The starting design is a nanobody modelled against a PqqD family protein from Thermosulfurimonas marina. Its CDR3 loop runs along a target strand and reaches onto the neighbouring helices, while CDR1, CDR2 and the framework touch the strands and a loop.

Target: MKLSRLAISDEGFVFDPETGNAYTVNETGLLVLKALREGKSPPEIAQALSEKYEISPGAALRDIEEFLEILRRYHLWEGKTDG

Starting nanobody: DVQLVESGGGLVQAGGSLRLSCAASGFTYDNYLDYWGRQAPGKGREWVSGITDDGRGTAYASSVKGRFTISRDNAKNTLYLQMNNLKPEDTALYYCVKVPLDGFPGIYYVDEFGYWGQGTQVTVSS

Here is the predicted structure of the unmutated complex.
């Protein structure tokens, strides 16, 4: 579980102690990272974003899937990103 | 052109204090997270402290919490790190970084997207 090892601050600073790599996340990125670490699925996270930010669940899911591809590029996520 | 210039490093005895500065120029907007990192000789980079663009949120690595204080002066476009009760383990090259905040959601690998200063050396003798 690559996400479980990250040190994540509420201010958006993220550190991976195994690699020494540092990341920054904005408010919505932080929300998604925390939800993924809690084991929530992309559709569950999309529903939460759509309610909080008043966007469609479909738009939220696309945004989350793009975010997951970025995480995969950084080797922080190994789950599937397509349906 | 974007530039970050650190200053304020030097040699100090254990228990002493230093204040580092990072002057930024060439940035046309303020939508960044700022932080201080450090790198000791022969070691990897270590994240030290960060601050939000409005100055309201701060975070610290556990190794420096309670001893270091990050702040910023947006009118001067300058980031600060007040380092108190310095220890030999704090010896390192200290550098500042600016990383973008945009996106929905957004995440940025600092080595790829950060703007970096050249660093200022801090040496703490026992």

Every structure and binding outcome here is computed, not measured. Residues are numbered sequentially along each chain, not by an antibody scheme, and all mutations are in the binder.

## Round 1

Tyr35Lys+Ile51Thr+Glu112Tyr changes all three CDRs. Tyr35 rests on target Phe13, which Ile51 grazes, and Glu112 brushes target Tyr74. Is the predicted effect enhancing, neutral or detrimental?

Detrimental. No reliable pose emerges. Losing an aromatic partner for target Phe13 may matter, but the three effects cannot be separated.

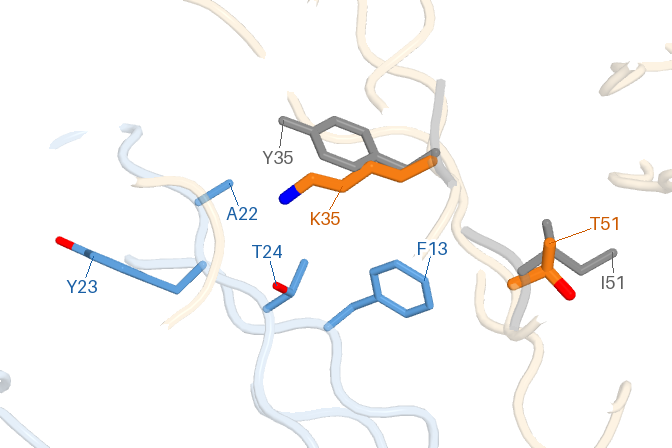
Tyr35Lys and Ile51Thr, overlaid on the earlier pose near target Phe13 and Thr24, with old side chains gray, new ones orange and target residues blue. These views use one predicted model apiece and draw its polar contacts as dashes; the text counts only contacts that most of the models share.

## Round 2

Gly106Ile alters a CDR3 residue whose backbone hydrogen-bonds to target Asn26. Does the variant show enhanced predicted affinity over the starting design?

No, diminished, and its placement is uncertain. With binder Pro105 next door, the loop may need glycine's flexibility.

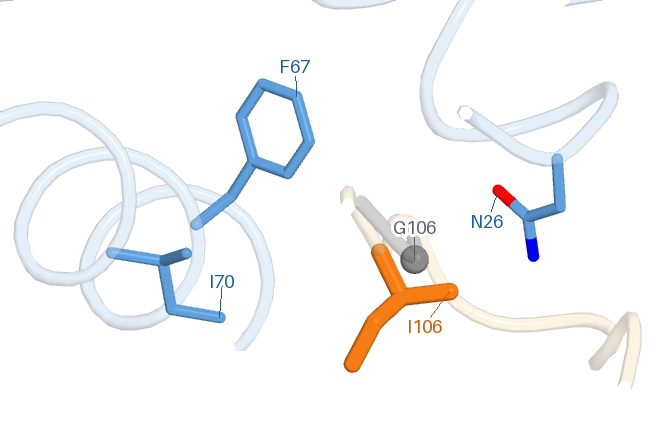
Gly106Ile beside target Asn26, Phe67 and Ile70.

## Round 3

In Gly57Pro+Val99Ile+Tyr109Arg, Gly57 skims target Glu11 and Val99 sits on target Thr24. Tyr109 hydrogen-bonds to target Asn21 and lies against target Tyr23 and Tyr74. Would these mutations be expected to raise or lower binding?

Lower it, most likely. Without a dependable pose, the contacts offer no explanation.

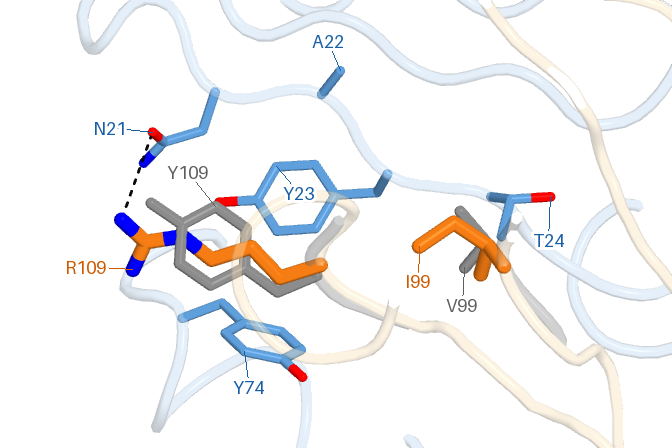
Tyr109Arg and Val99Ile near target Asn21, Tyr23, Thr24 and Tyr74.

## Round 4

Leu33Arg replaces a CDR1 side chain lying against target Gly12, Phe13 and Thr24. In which direction does predicted binding move?

Upward, making this the best design so far. Arg33 still leans on target Phe13 and Thr24, and adds hydrogen bonds to Thr24 and the backbone of Glu11 and Gly12. Arginine probably suits this spot because its long stem preserves packing while its tip reaches exposed backbone oxygens.

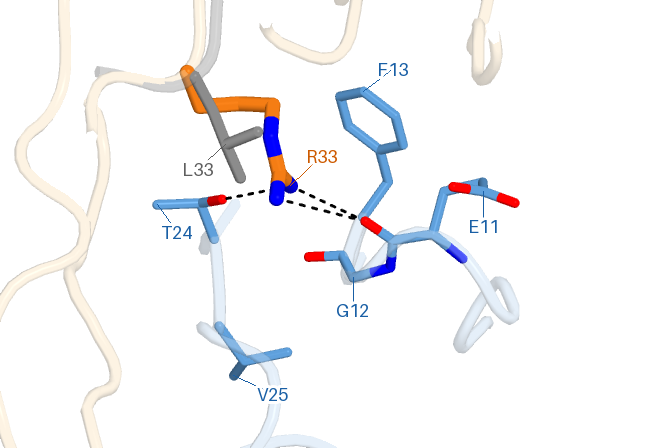
Leu33Arg among target Glu11, Gly12, Phe13, Thr24 and Val25.

## Round 5

Next comes Ile51Tyr+Asp53Glu+Tyr109Pro. Ile51 grazes target Phe13, Asp53 has no lasting contact, and Tyr109 touches target Asn21, Tyr23 and Tyr74. Would this help or hurt the modelled interaction?

Help, greatly, and all three are carried forward. Pro109 gives up target Asn21 but nestles against Tyr23, Ile70 and Tyr74, while binder Glu112 gains a salt bridge to target Arg73. Tyr51 and Glu53 add no contacts. Proline may fit the hydrophobic patch and stiffen the loop, though its share of the gain is unknown.

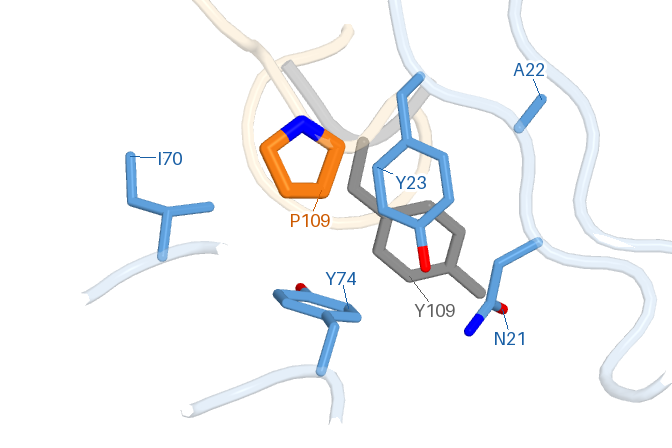
Tyr109Pro against target Tyr23, Ile70 and Tyr74.

## Round 6

Tyr51Ile+Pro105Ile+Pro109Tyr reverses two of those mutations and replaces Pro105, which sits on target Thr28, Val32, Asp63 and Phe67. How would predicted binding shift?

It would likely weaken sharply. Ile105 additionally reaches target Leu49 and Ile64, and Tyr109 regains Asn21 but leaves Ile70. Binder Arg33 loses hydrogen bonds to the target backbone. Either the reversals or crowding by isoleucine could be responsible.

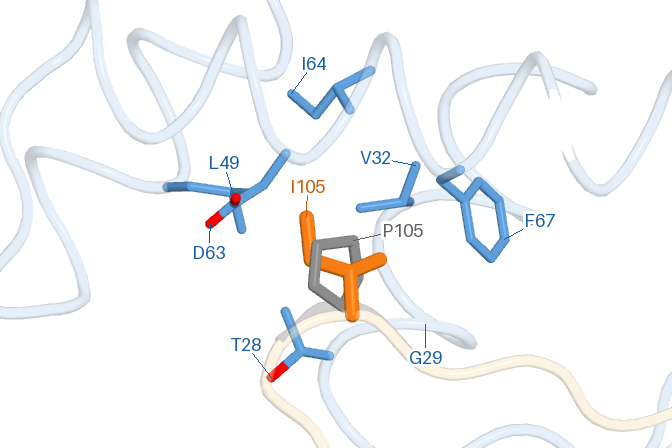
Pro105Ile among target Thr28, Val32, Leu49, Asp63, Ile64 and Phe67.

## Round 7

Pro105Val+Gly106Ile changes both the proline on the target's helices and the glycine bonded to target Asn26. Is the expected effect on affinity enhancing, neutral or detrimental?

Enhancing, and the pair is kept. Val105 touches target Val32, Asp63 and Phe67, while Ile106 packs against Asn26 and keeps a backbone hydrogen bond to it. Framework Arg45 now hydrogen-bonds to target Gly20 and Asn21. Gly106Ile alone lowered predicted binding earlier, so removing the adjacent proline may make it acceptable, although other positions have also changed since.

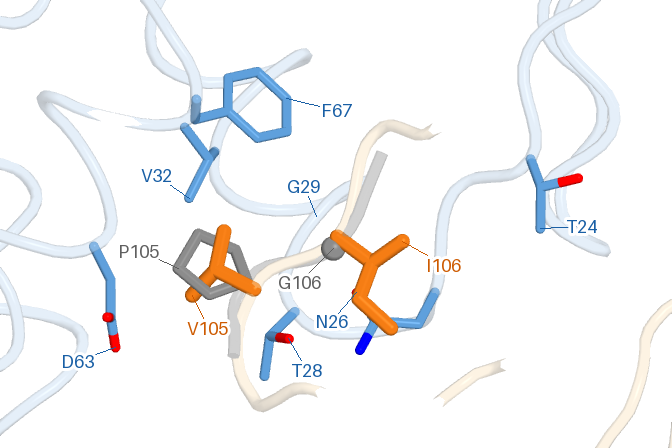
Pro105Val and Gly106Ile near target Asn26, Val32, Asp63 and Phe67.

## Round 8

Phe104Leu replaces a CDR3 ring that lies on target Thr28, Tyr53 and Ile55, with its backbone bonded to target Asn26 and Thr28. Is predicted affinity enhanced over the best design so far?

No, greatly diminished. Leu104 holds no stable contact with the target. Though also hydrophobic, leucine probably lacks the reach and flat face needed to anchor the loop here.

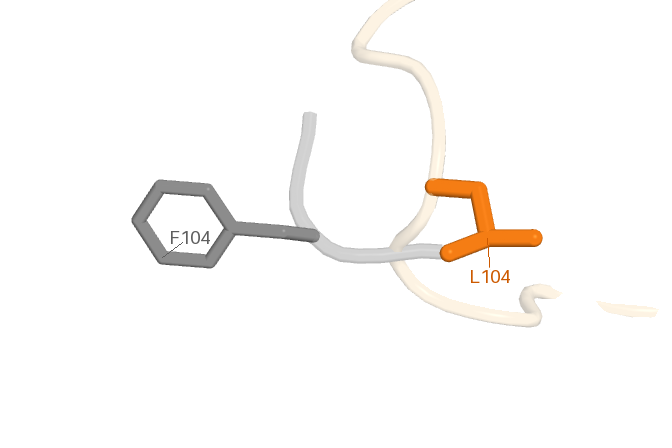
Phe104Leu, with the old binder overlaid on the new pose and no target residue close enough to draw.

## Round 9

In Gly50Val+Tyr51Lys+Tyr108Gly, the first two residues only brush target Phe13, while Tyr108 pairs backbone to backbone with target Thr24. Would binding be expected to rise or fall?

Fall steeply, most likely, and no convincing pose remains. Glycine could loosen the paired strand, but the CDR2 mutations may matter as much.

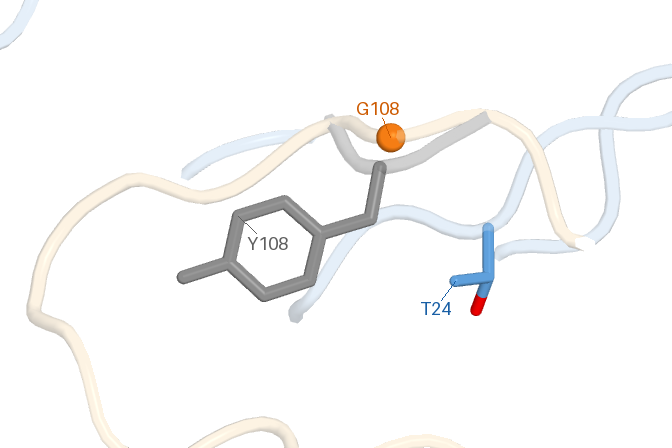
Tyr108Gly beside target Thr24.

## Round 10

In Thr52Lys+Phe104Tyr+Val110Trp, Thr52 touches target Glu11 and Phe13, and Phe104 covers target Thr28, Tyr53 and Ile55. Val110 pairs with target Ala22's backbone and packs against Ala22 and Tyr23. Which way does computed binding go?

Downward, by a wide margin. Lys52 adds a hydrogen bond to target Glu11's backbone, but Tyr104 trades Ile55 for Asp63 and Trp110 loses Tyr23. The larger side chains may fit poorly, though none can be blamed individually.

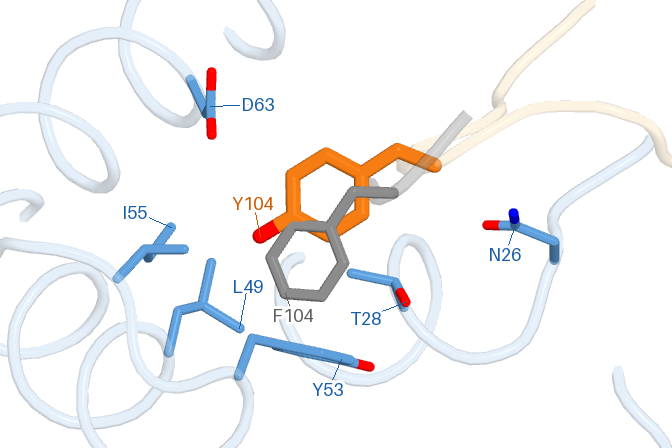
Phe104Tyr near target Thr28, Tyr53, Ile55 and Asp63.

## Round 11

Val110Thr swaps a methyl group for a hydroxyl in the residue lying on target Ala22 and Tyr23. Would that help or hurt predicted binding?

Hurt, badly. Thr110 keeps those contacts and adds a hydrogen bond to target Ala22's backbone, yet binder Arg45 loses its hydrogen bonds and Glu112 its salt bridge. The site seems to prefer a nonpolar group, perhaps because burying a hydroxyl costs more than the new bond repays.

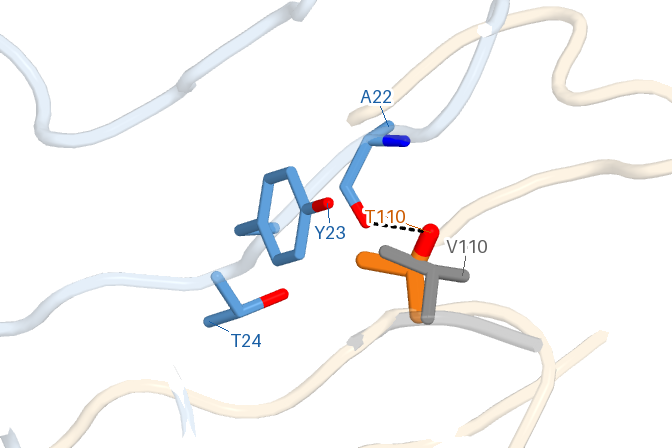
Val110Thr against target Ala22, Tyr23 and Thr24.

## Round 12

Pro109Arg replaces the proline tucked against target Tyr23, Ile70 and Tyr74. How would modelled binding shift?

It would likely weaken. Arg109 keeps both target tyrosines but exchanges Ile70 for Asn21, and binder Arg45 loses its bonds to target Gly20 and Asn21. This lone mutation supports the idea that proline's compact, rigid ring suits the patch.

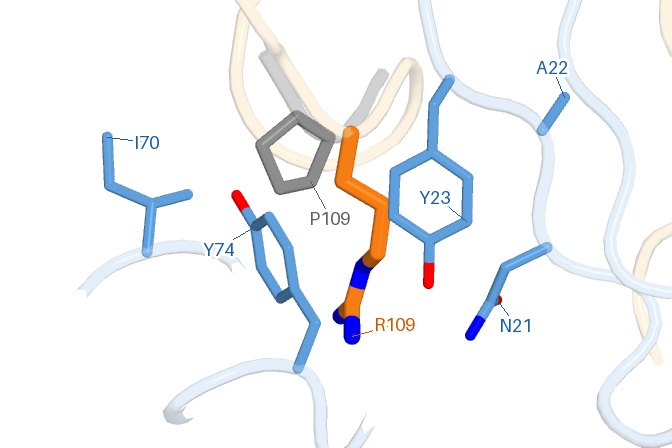
Pro109Arg near target Asn21, Tyr23, Ile70 and Tyr74.

## Round 13

Tyr51Phe+Phe104Val+Tyr108Gln changes three rings: Tyr51 skims target Phe13, Phe104 covers target Thr28, Tyr53 and Ile55, and Tyr108's backbone pairs with target Thr24. Is the predicted effect enhancing, neutral or detrimental?

Strongly detrimental. Phe51 and Gln108 keep their predecessors' contacts, but Val104 comes away from the target. The resemblance to Phe104Leu makes that missing ring the leading suspect.

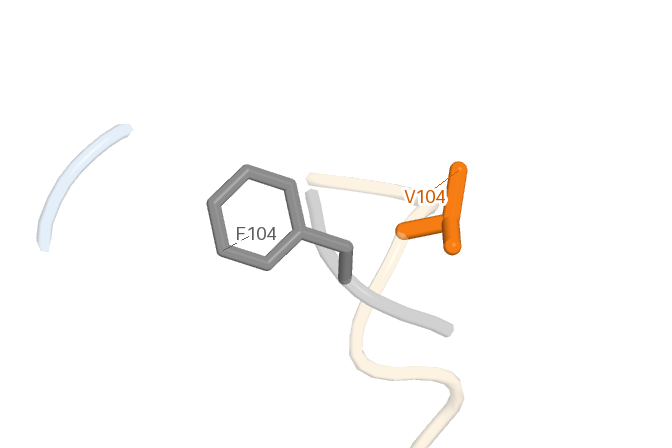
Phe104Val, with the old binder overlaid on the new pose and no target residue near enough to show.

## Round 14

Gly50Glu+Val99Ala alters a glycine at the edge of target Phe13 and a valine resting on target Thr24. Does the variant show enhanced predicted affinity?

No, much diminished, with no trustworthy pose. Glutamate may be too bulky or alanine too small, but there are no contacts to judge by.

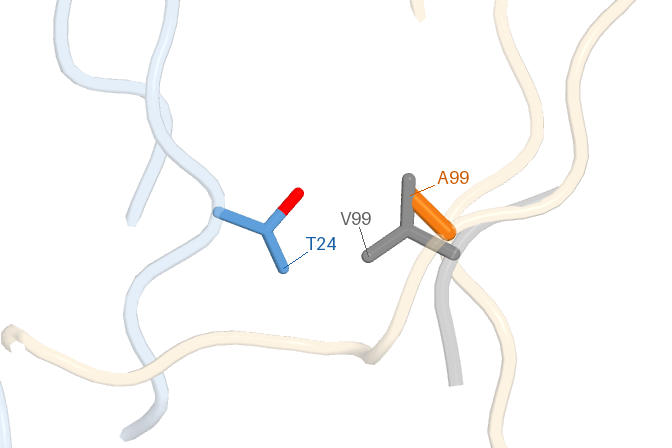
Val99Ala, overlaid on the earlier pose beside target Thr24.

## Round 15

In Val105Ile+Ile106Gly, Val105 contacts target Val32, Asp63 and Phe67, while Ile106 packs against and bonds to target Asn26. Would the pair be expected to raise or lower binding?

Lower it considerably. Ile105 also reaches target Thr28 and Leu49, while Gly106 bonds to Asn26 without packing against it, and binder Arg45 loses its hydrogen bonds. As in round 6, wider contact at position 105 brings no overall gain, though the loss of Ile106 could also explain this result.

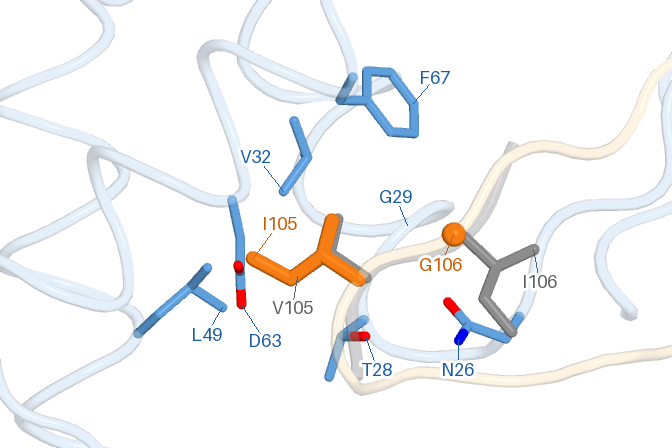
Val105Ile and Ile106Gly near target Asn26, Thr28, Val32, Leu49 and Phe67.

## Round 16

In Tyr51Asp+Gly57Val+Leu101Ile, Tyr51 grazes target Phe13, Gly57 skims target Glu11 and Phe13, and Leu101 lies on target Thr24 and Asn26. In which direction does predicted binding move?

Sharply downward. Val57 packs against target Glu11, but Asp51 loses contact and Ile101 only brushes Thr24. Binder Arg33 and Arg45 also lose hydrogen bonds. Poorer packing at position 101 is one plausible contributor.

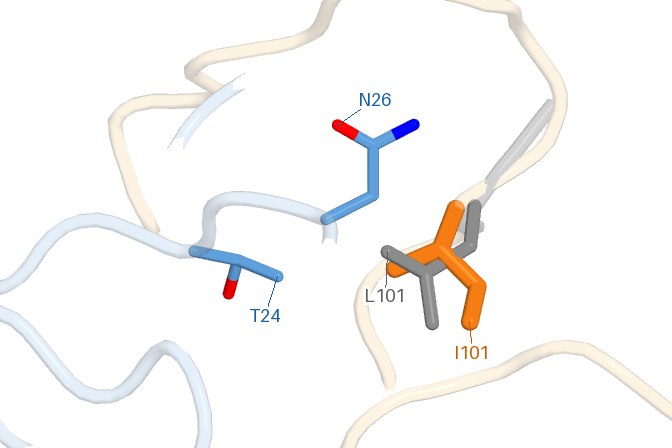
Leu101Ile beside target Thr24 and Asn26.

## What the predictions favor

The best design overall comes from round 7 and carries Leu33Arg+Ile51Tyr+Asp53Glu+Pro105Val+Gly106Ile+Tyr109Pro. It has a confidently modelled interface and is predicted to bind far better than the starting design.

Its sequence: DVQLVESGGGLVQAGGSLRLSCAASGFTYDNYRDYWGRQAPGKGREWVSGYTEDGRGTAYASSVKGRFTISRDNAKNTLYLQMNNLKPEDTALYYCVKVPLDGFVIIYPVDEFGYWGQGTQVTVSS

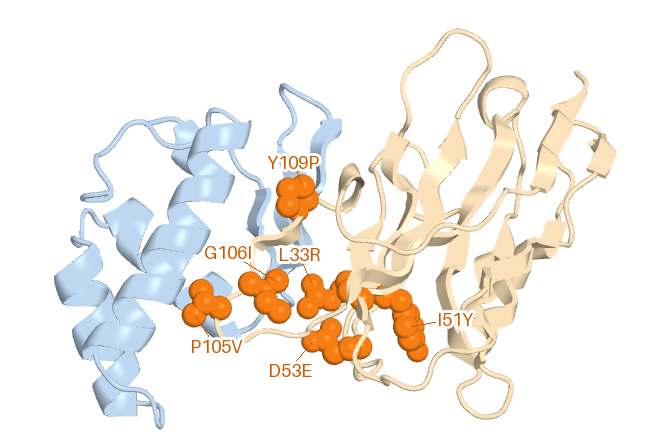
The whole final complex, with the target pale blue, the binder pale orange and side chains that differ from the start as orange spheres.

The predictions favor a CDR3 that pairs its backbone with target Ala22 and Thr24, hydrogen-bonds to target Asn26, and presents closely fitting hydrophobic side chains. These are phenylalanine at binder position 104 for target Tyr53 and Ile55, valine at 105 together with isoleucine at 106, proline at 109 for target Tyr23, Ile70 and Tyr74, and valine at 110. Binder Ile107, never varied, also packs between the target's strand and helix.

Around this core, the models favor arginine at 33 to reach the target's backbone. Bonds from binder Arg45 to target Gly20 and Asn21, and from Glu112 to target Arg73, accompany the best result.

They disfavor smaller aliphatic residues at 104, a hydroxyl at 110, arginine at 109 and, more tentatively, isoleucine at 106 beside a proline at 105. An extra contact is not worth pursuing when it comes at the expense of the surrounding fit.